# Supplementary note: edits to a helical minibinder against a Lecanoromycetidae glutathione transferase

Target, a glutathione transferase from Lecanoromycetidae (possibly one domain of it): MSSIVPAANYSLYAIPAFYVLNLAPHIYGVNILKKANNGTADKANPRAHFQSLKTSTPREIYDRYQRAEAAHTNGFENLPLIAAAIICGNMARLDPSTLNTVAGVFLTLRTAYIIAYIRTTTQNWSLLRSGIWMSSVGCCFYLLGKAGSVMANGGPLAL
Starting design, an 82-residue minibinder: SQFLVNQLLMALYMLRDLVEEDIDMYENDEEKREEWKKNVKIHKEITDLIDYFEDLDENGEVTDEIILEVSAEIIKIAKKYV

The predicted pose of the binder on its target:
């Protein structure tokens, strides 16, 4: 029975959560291609097979598949940065509330980014997508900056 | 933190702009009437959440718990839109 318990630190779970989130656009893209082609897909060389479906698939659906694959690839490219930010934030013993909150905001921004990436096609929307992407990178830099400050001042155990 | 508040507001404004474009696109399309109605409702949900969050921010009342609450609501709205 503890009446004063620090908030539990769930921030490390954001790493696998983000990995799973990045799978969603790939799964979505494959499913819309399969639906447009009577449910068929060749899994032996899936990227080459899906590119061969370009002529048998309505252009709007194929273009959406391509954007979904791009969102999937972009997610993988960003995984190391958030992983490093969360690991470093935990190494610096940042407050669990801060770690949880930044991780939650990051996942939210990435969810919004994936939706925008798949659903938008114009140059104006490209700039907005870049802004949300930069916001998610900003969350990582926010954690790294706080962790860096702690480490520069003697680490989390300094008096 | 004000930084995190600003990032969530940016996401809300972006989602609202996306929904507004869809509302405008289907406004006179009778075959898309039900989708138009759904998007109008989603737009109201986004607008209400923006108003709620901005009011708390202006009054200095935003806590980490509120930030996580708004984050969860944004994800719920995004799922309805998809």
């Amino acid at each position: 029975m503890s009446s004063i318990v620090p908030a539990a630190n769930y921030s490390l779970y954001a790493i696998p959560a983000f990995y799973v989130l990045n799978l969603a656009p790939h799964i979505y893209g494959v499913n819309i291609l399969k639906k447009a082609n009577n449910g068929t897909a060749d899994k032996a060389n899936p990227r080459a097979h899906f590119q061969s479906l370009k002529t048998s698939t309505p252009r709007e659906i194929y273009d959406r598949y391509q954007r979904a694959e791009a969102a999937h690839t972009n997610g993988f490219e960003n995984l190391p940065l958030i992983a490093a930010a969360i690991i470093c934030g935990n190494m610096a013993r940042l407050d669990p509330s801060t770690l949880n909150t930044v991780a939650g905001v990051f996942l939210t921004l990435r969810t919004a980014y994936i939706i925008a990436y798949i659903r938008t096609t114009t140059q104006n929307w490209s700039l907005l997508r870049s802004g949300i992407w930069m916001s998610s990178v900003g969350c990582c830099f926010y954690l790294l900056g706080k962790a860096g400050s702690v480490m520069a001042n003697g680490g989390p155990l300094a008096l | 933190s004000q930084f995190l508040v600003n990032q969530l507001l940016m996401a809300l404004y972006m989602l609202r702009d996306l929904v507004e474009e869809d509302i405008d696109m289907y406004e006179n399309d009778e075959e898309k009437r039900e989708e138009w109605k759904k998007n109008v409702k989603i737009h109201k949900e986004i607008t209400d959440l923006i108003d709620y969050f901005e009011d708390l921010d202006e009054n200095g009342e935003v806590t980490d718990e509120i930030i996580l609450e708004v984050s969860a609501e944004i994800i719920k709205i995004a799922k309805k839109y998809v």

Every structure and binding outcome described here was computed, and none was measured; whether any of these designs binds in reality is unknown.

## The site and the starting interface

The binder approached a largely helical surface of the target. Helix 1 of the binder ran past several target patches. F3 packed against G138, C139 and Y142; L4 and L8 covered T101, V102, V105 and T108; M14 and L18 reached A112, A116, L128, I132 and W125. Polar contacts joined this nonpolar core: Q7 hydrogen-bonded to S135, E21 to W125, and D22 formed a salt bridge with R119.

Helix 3 of the binder lay along another part of the site. D64 hydrogen-bonded to S97, while I67, L68, I74 and I75 packed along N100, T101 and T108. Near the binder's C-terminus, Y81 met I115 and R119.

Each mutant below was compared with the reference, meaning the best design up to that point. The starting design was the first reference.

## L8F/S71R

Two edits were made together. L8, on the binder's helix 1, packed against the target's V105 and T108, and L8F gave it an aromatic ring. S71, on helix 3, made only slight contact with G104, V105 and T108, and S71R replaced this small side chain with a long, positively charged one.

The mutant was predicted to bind far worse, so the reference was unchanged. The model gave no reliable placement for either new residue. Both edits added bulk close to the same target residues, which may have been hard to accommodate, but the pair does not show which edit mattered more.

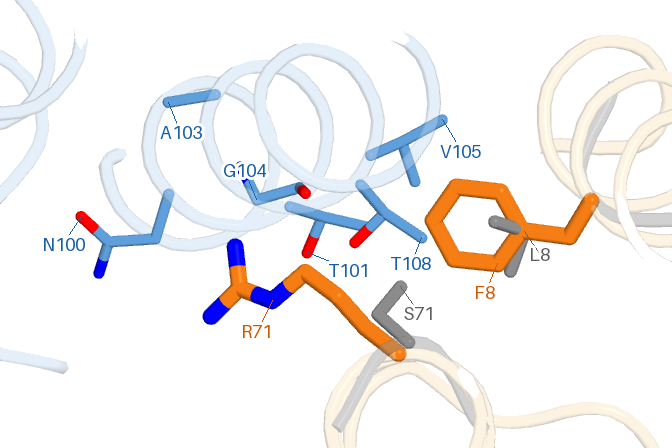
L8F/S71R laid onto the earlier design's pose, with old side chains in gray, new ones in orange and target residues N100, T101, A103, G104, V105 and T108 in blue. In every panel, a dashed line is a polar contact in that particular model; the text follows the consensus of the predictions, so the two can differ.

## L18W

L18 sat on the binder's helix 1 and packed against the target's A116 and W125. The edit replaced leucine with the much larger, aromatic tryptophan.

By the model, this mutant was much less likely to bind, and L18 stayed in the reference. No dependable pose emerged, so there were no new contacts to interpret. The added size is a plausible cause.

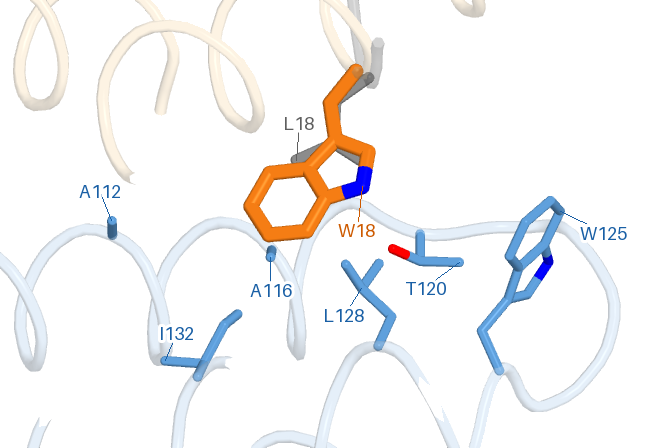
L18W beside target residues A112, A116, T120, W125, L128 and I132.

## E21Q/A78V

E21, on helix 1 of the binder, both hydrogen-bonded to and packed against the target's W125. E21Q kept a polar side chain of similar size but removed its negative charge. A78, on helix 3, only grazed T111 and I115, and A78V gave it a somewhat larger nonpolar side chain.

The modelled interface deteriorated, and neither edit was carried forward. Because the pose was unreliable and the two edits came together, the cause remains open.

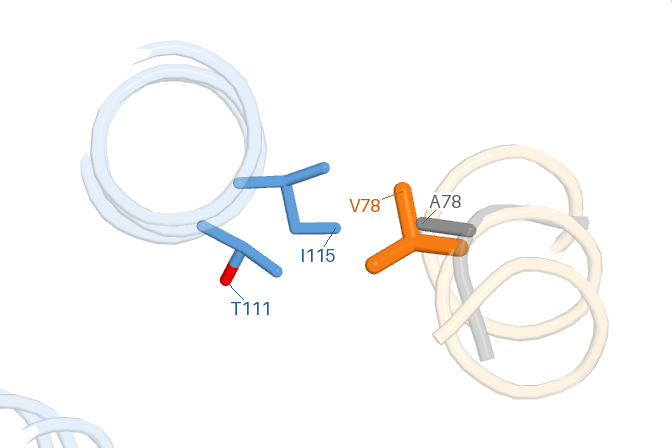
A78V beside target residues T111 and I115.

## L4W

Near the start of helix 1, the binder's L4 packed against T101, V102 and V105 of the target. The edit put tryptophan in its place, keeping a largely nonpolar side chain but greatly increasing its size.

The change was computed to be strongly unfavorable, and the reference kept L4. The model could not place the mutant with confidence. Since the nonpolar character was largely retained, excess bulk is the likelier problem.

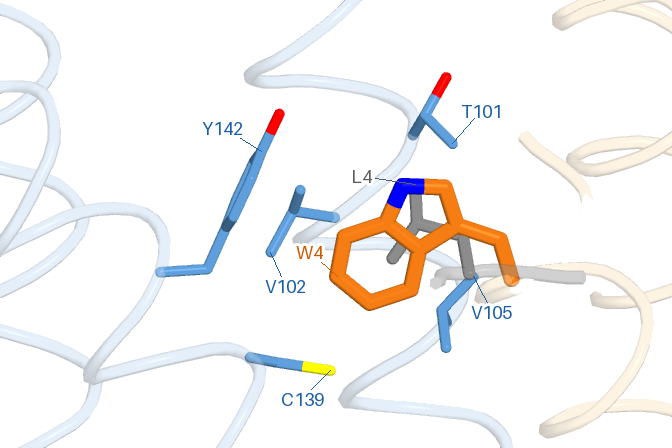
L4W beside target residues T101, V102, V105, C139 and Y142.

## L18E

This edit returned to L18, which packed against the target's A116 and W125. Glutamate is not much larger than leucine, but it carries a negative charge.

The result was a far poorer predicted binder, and L18 was retained. Again there was no trustworthy pose. A charged group probably suited the nonpolar surroundings of A116 and W125 badly.

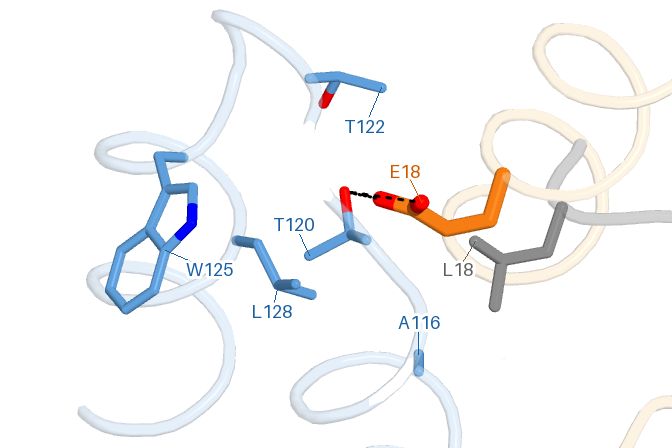
L18E beside target residues A116, T120, T122, W125 and L128.

## L68E

L68, on the binder's helix 3, packed against N100 and T101 of the target. The edit exchanged its nonpolar side chain for a negatively charged one.

The mutant was predicted to bind much worse, leaving the reference as it was. Its contacts could not be read from a reliable pose. A likely reason is that glutamate could not replace leucine's nonpolar packing.

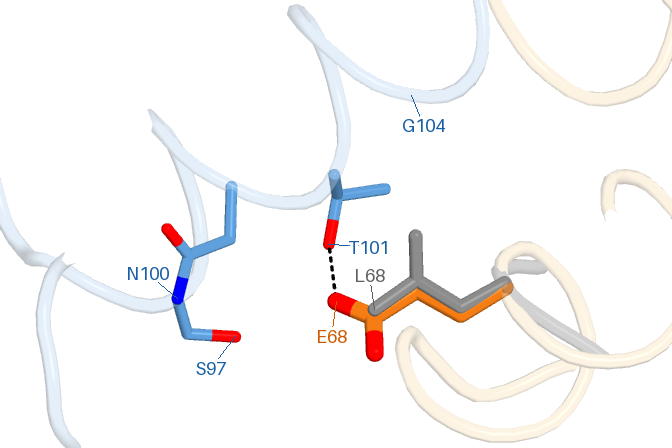
L68E beside target residues S97, N100, T101 and G104.

## E21I/I75N

E21 hydrogen-bonded to and packed against the target's W125; E21I made this helix 1 position nonpolar. On helix 3, I75 packed against T108, and I75N made that position polar.

The pair was computed to be unfavorable, and neither edit was kept. I21 still packed against W125 but lost the hydrogen bond. N75 gained hydrogen bonds to T108 and T111 but no longer packed against T108. These losses may have outweighed the gains, though the two edits cannot be separated.

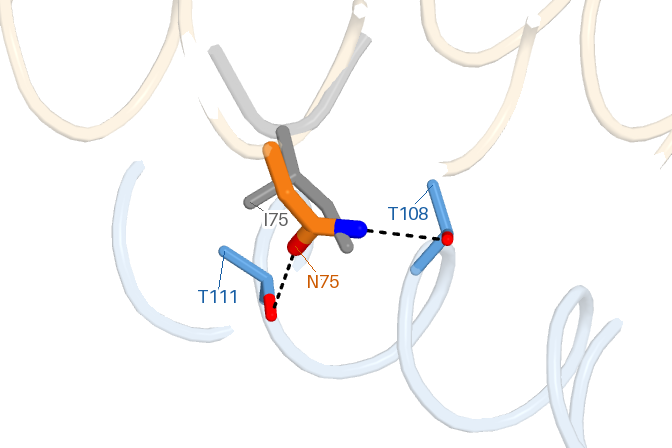
I75N beside target residues T108 and T111.

## D64L/I75Q

Both edits fell on the binder's helix 3. D64 hydrogen-bonded to the target's S97 and packed against T101; D64L made it nonpolar. I75 packed against T108; I75Q introduced a longer polar side chain than the asparagine tried before.

The mutant was predicted to bind about as well as the reference, which therefore remained in place. L64 packed against S97 and T101 without the hydrogen bond. Q75 kept its packing against T108 and hydrogen-bonded to T108, T111 and the backbone of L107. The unchanged S71 packed against V105 and hydrogen-bonded to the backbone of G104, while its own backbone hydrogen-bonded to T108. The lost and gained contacts may have roughly balanced.

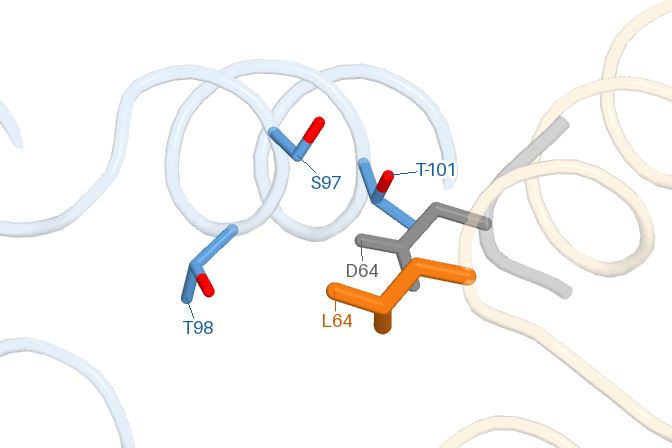
D64L beside target residues S97, T98 and T101.

## L18Y/I67P

L18 packed against the target's A116 and W125, and L18Y replaced it with a larger aromatic residue bearing a hydroxyl group. I67, on helix 3, packed against T101, and I67P put a proline within that helix.

By the model, the mutant was far less likely to bind, so both original residues stayed. No reliable pose was available. Proline commonly disrupts helices and may have contributed, but the share owed to L18Y is unknown.

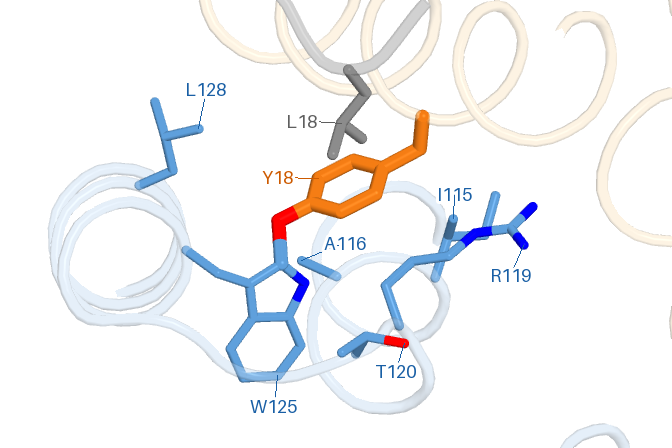
L18Y beside target residues I115, A116, R119, T120, W125 and L128.

## D22N

D22, on the binder's helix 1, formed a salt bridge with the target's R119. Asparagine is almost the same size as aspartate and still polar, but it is neutral.

The modelled interface became worse, and D22 was retained. N22 held no steady contact with the target. As the only edit, it points to the negative charge opposite R119 as the likely missing feature.

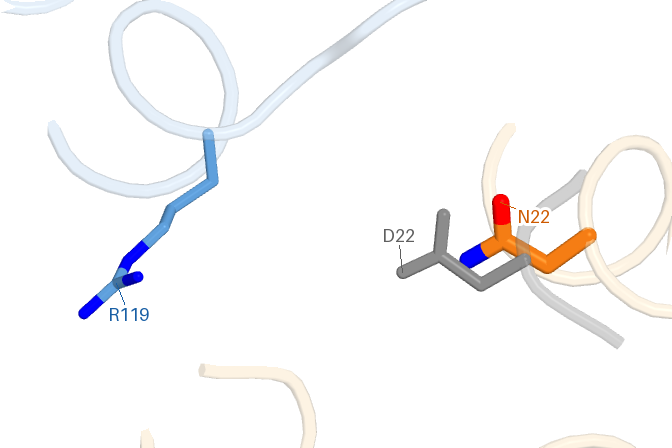
D22N beside target residue R119.

## Y81L

Near the end of helix 3, the binder's Y81 packed against I115 and R119 of the target and hydrogen-bonded to R119. Leucine removed the aromatic ring and the hydroxyl group.

This was a better predicted binder, so Y81L was carried into the reference. L81 packed against I115, and its backbone hydrogen-bonded to R119. Elsewhere, S71 gained packing against T108, while L4 lost contact with V102, M10 with I132 and V82 with I115. The contacts do not clearly explain the improvement.

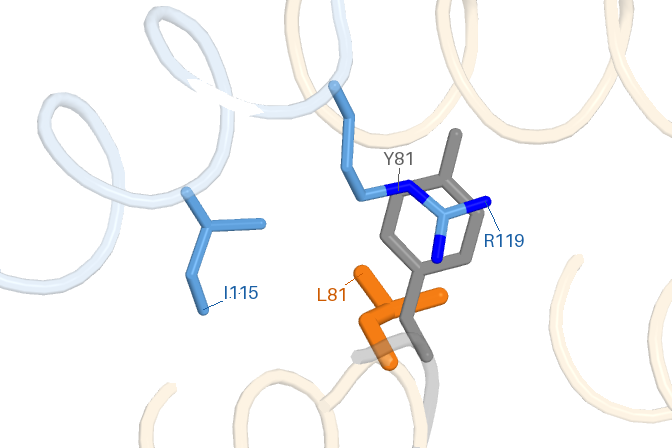
Y81L beside target residues I115 and R119.

## L18A/K79I

In the updated reference, L18 packed against the target's A116. L18A cut this side chain down to a small nonpolar one. K79, on the binder's helix 3, had no steady contact with the target, and K79I replaced its positive charge with a nonpolar group.

The mutant was predicted to bind better, and both edits joined the reference. A18 packed against N124 and W125, and its backbone hydrogen-bonded to W125; I79 still had no steady target contact. S1 gained a hydrogen bond to Y142, F3 packed against Y142 and L4 against T101, whereas Q7 lost L109 and M14 lost A112 and A116. A smaller residue at position 18 may have relieved crowding, but a contribution from K79I cannot be excluded.

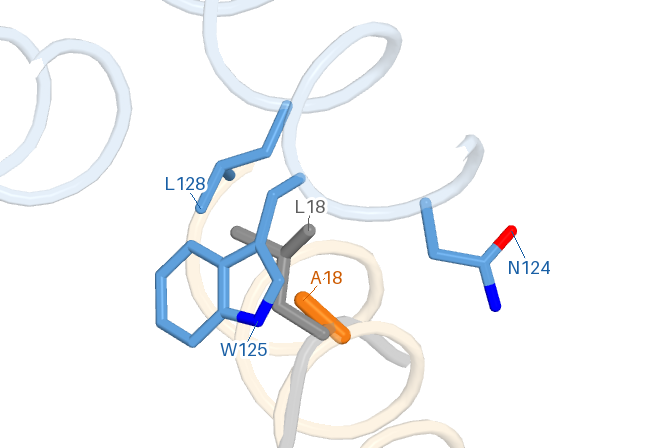
L18A, with the old binder laid onto the new pose, beside target residues N124, W125 and L128.

## A78L

A78, on the binder's helix 3, made only light contact with the target's T111 and I115. This edit enlarged the side chain while keeping it nonpolar.

The modelled interface improved, and A78L entered the reference. L78 packed against T111, A112 and I115. Here the edit stood alone, and the added nonpolar contact is a likely reason for the gain.

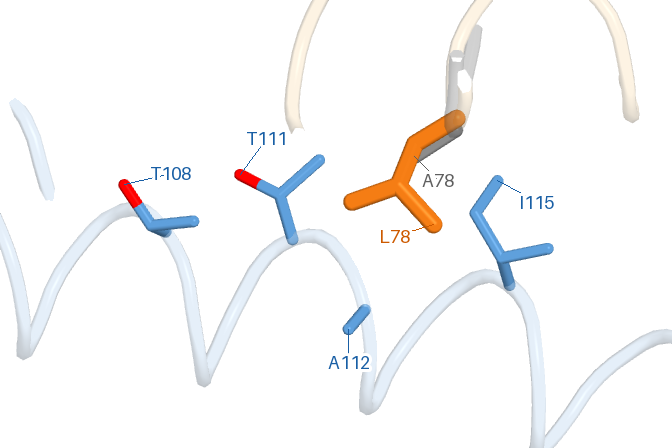
A78L beside target residues T108, T111, A112 and I115.

## L81F

By this stage, L81's steady contact was a hydrogen bond from its backbone to the target's R119. Phenylalanine restored an aromatic ring at this helix 3 position, without tyrosine's hydroxyl group.

The prediction hardly moved, and L81 remained in the reference. F81 packed against I115, R119 and W125, but V19 lost its packing against W125 and M25 lost its own against T122. Those losses may have offset the ring's new contacts.

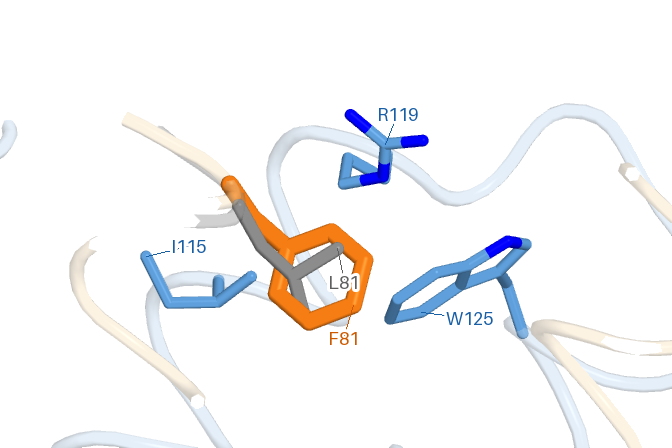
L81F beside target residues I115, R119 and W125.

## E21M

In the current reference, the binder's E21 packed against T122 and N124 of the target and hydrogen-bonded to T122 and to the backbone of N124. Methionine offered a nonpolar side chain of roughly similar length, without the charge.

The mutant was computed to be neither clearly favorable nor unfavorable, so E21 stayed. M21 still packed against T122 and N124 but made neither hydrogen bond. Its nonpolar contact may have compensated for their loss.

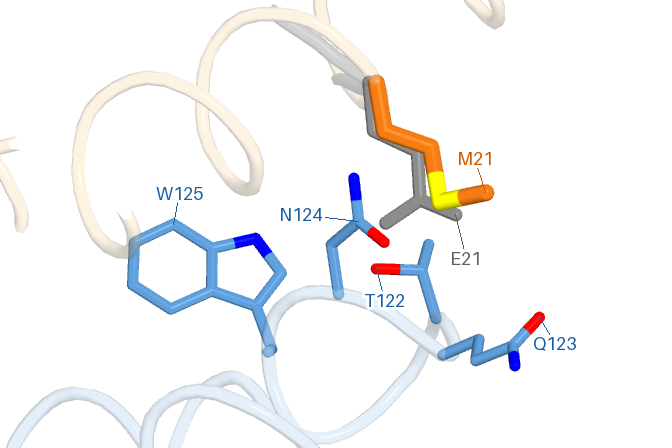
E21M beside target residues T122, Q123, N124 and W125.

## A11L

A11, on the binder's helix 1, lay lightly against the target's L109 and L128. Leucine extended the nonpolar side chain at this position.

Predicted binding was essentially level with the reference, which kept A11. L11 packed against L109, A112 and I132, while Q7 lost its packing against S135. The new contact brought no clear overall benefit, perhaps because of that loss.

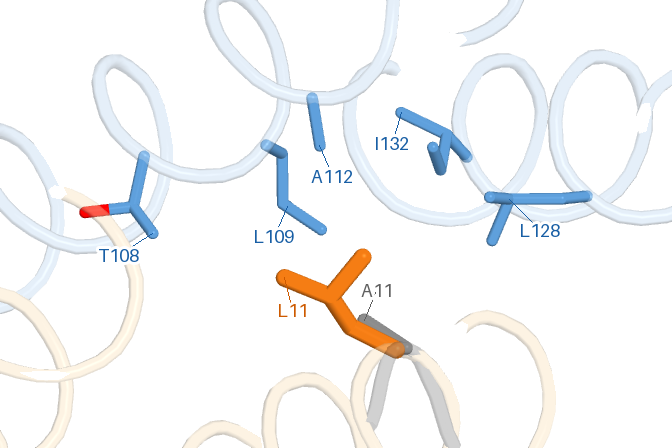
A11L beside target residues T108, L109, A112, L128 and I132.

## A18L/K32R

A18, on helix 1, packed against the target's N124 and W125, and A18L restored the larger leucine. K32, in a binder loop, had no steady target contact; K32R kept its positive charge.

The pair was a poorer predicted binder, and the reference kept A18 and K32. L18 packed against A116 and W125, while R32 still made no steady contact. M14 gained packing against I132, E21 a hydrogen bond to W125 and I75 packing against T111. Against this, L15 lost W125 and L128, and D17's backbone lost its hydrogen bond to N124. Leucine's extra bulk may have disturbed these neighbors, although K32R was not tested separately.

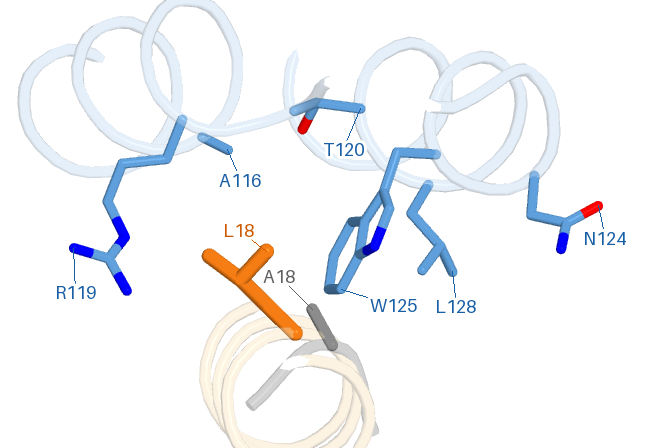
A18L beside target residues A116, R119, T120, N124, W125 and L128.

## The final design

Final design, carrying L18A, A78L, K79I and Y81L: SQFLVNQLLMALYMLRDAVEEDIDMYENDEEKREEWKKNVKIHKEITDLIDYFEDLDENGEVTDEIILEVSAEIIKILIKLV

This was the best design overall, and it was predicted to bind far better than the starting design. The model was confident of its interface.

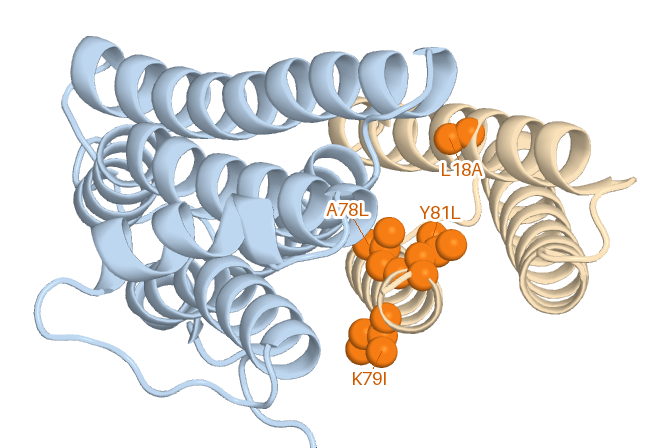
The whole final complex, with the target in pale blue, the binder in pale orange and the side chains that differ from the start as orange spheres.

## What this target wants from a binder

The predictions favor a nonpolar helix 1 face of measured size. L4 suits the patch formed by the target's T101, V102 and V105, and tryptophan there was strongly disfavored. L8 is also best left alone, though its only test was coupled to S71R. Position 18, beside W125, appears to want a small nonpolar residue: tryptophan and glutamate each failed badly in the model, tyrosine did so alongside I67P, and the comparisons of alanine with leucine favored alanine, each time with a second edit present.

Charge matters most clearly at D22. An acidic side chain there can pair with the target's R119, and its neutral counterpart was predicted to be worse. E21 seems more forgiving: methionine matched it when tested alone, while the poorer results with glutamine and isoleucine came from paired edits.

On helix 3, L68 should stay nonpolar against N100 and T101, since glutamate was strongly disfavored. I67 packs against T101, and proline is best avoided there, although its test was shared. Position 78 favors leucine, which covers T111, A112 and I115. At position 81, leucine was predicted to be better than tyrosine, and phenylalanine was about equal to leucine.

Positions 64 and 75 look more adaptable, because D64L and I75Q together changed little; I75N fared worse, but only in company with E21I. Finally, more contact is not always better: A11L and L81F both added packing without a clear predicted gain. The predictions favor filling lightly covered nonpolar spots, as A78L did, while preserving the contacts around them.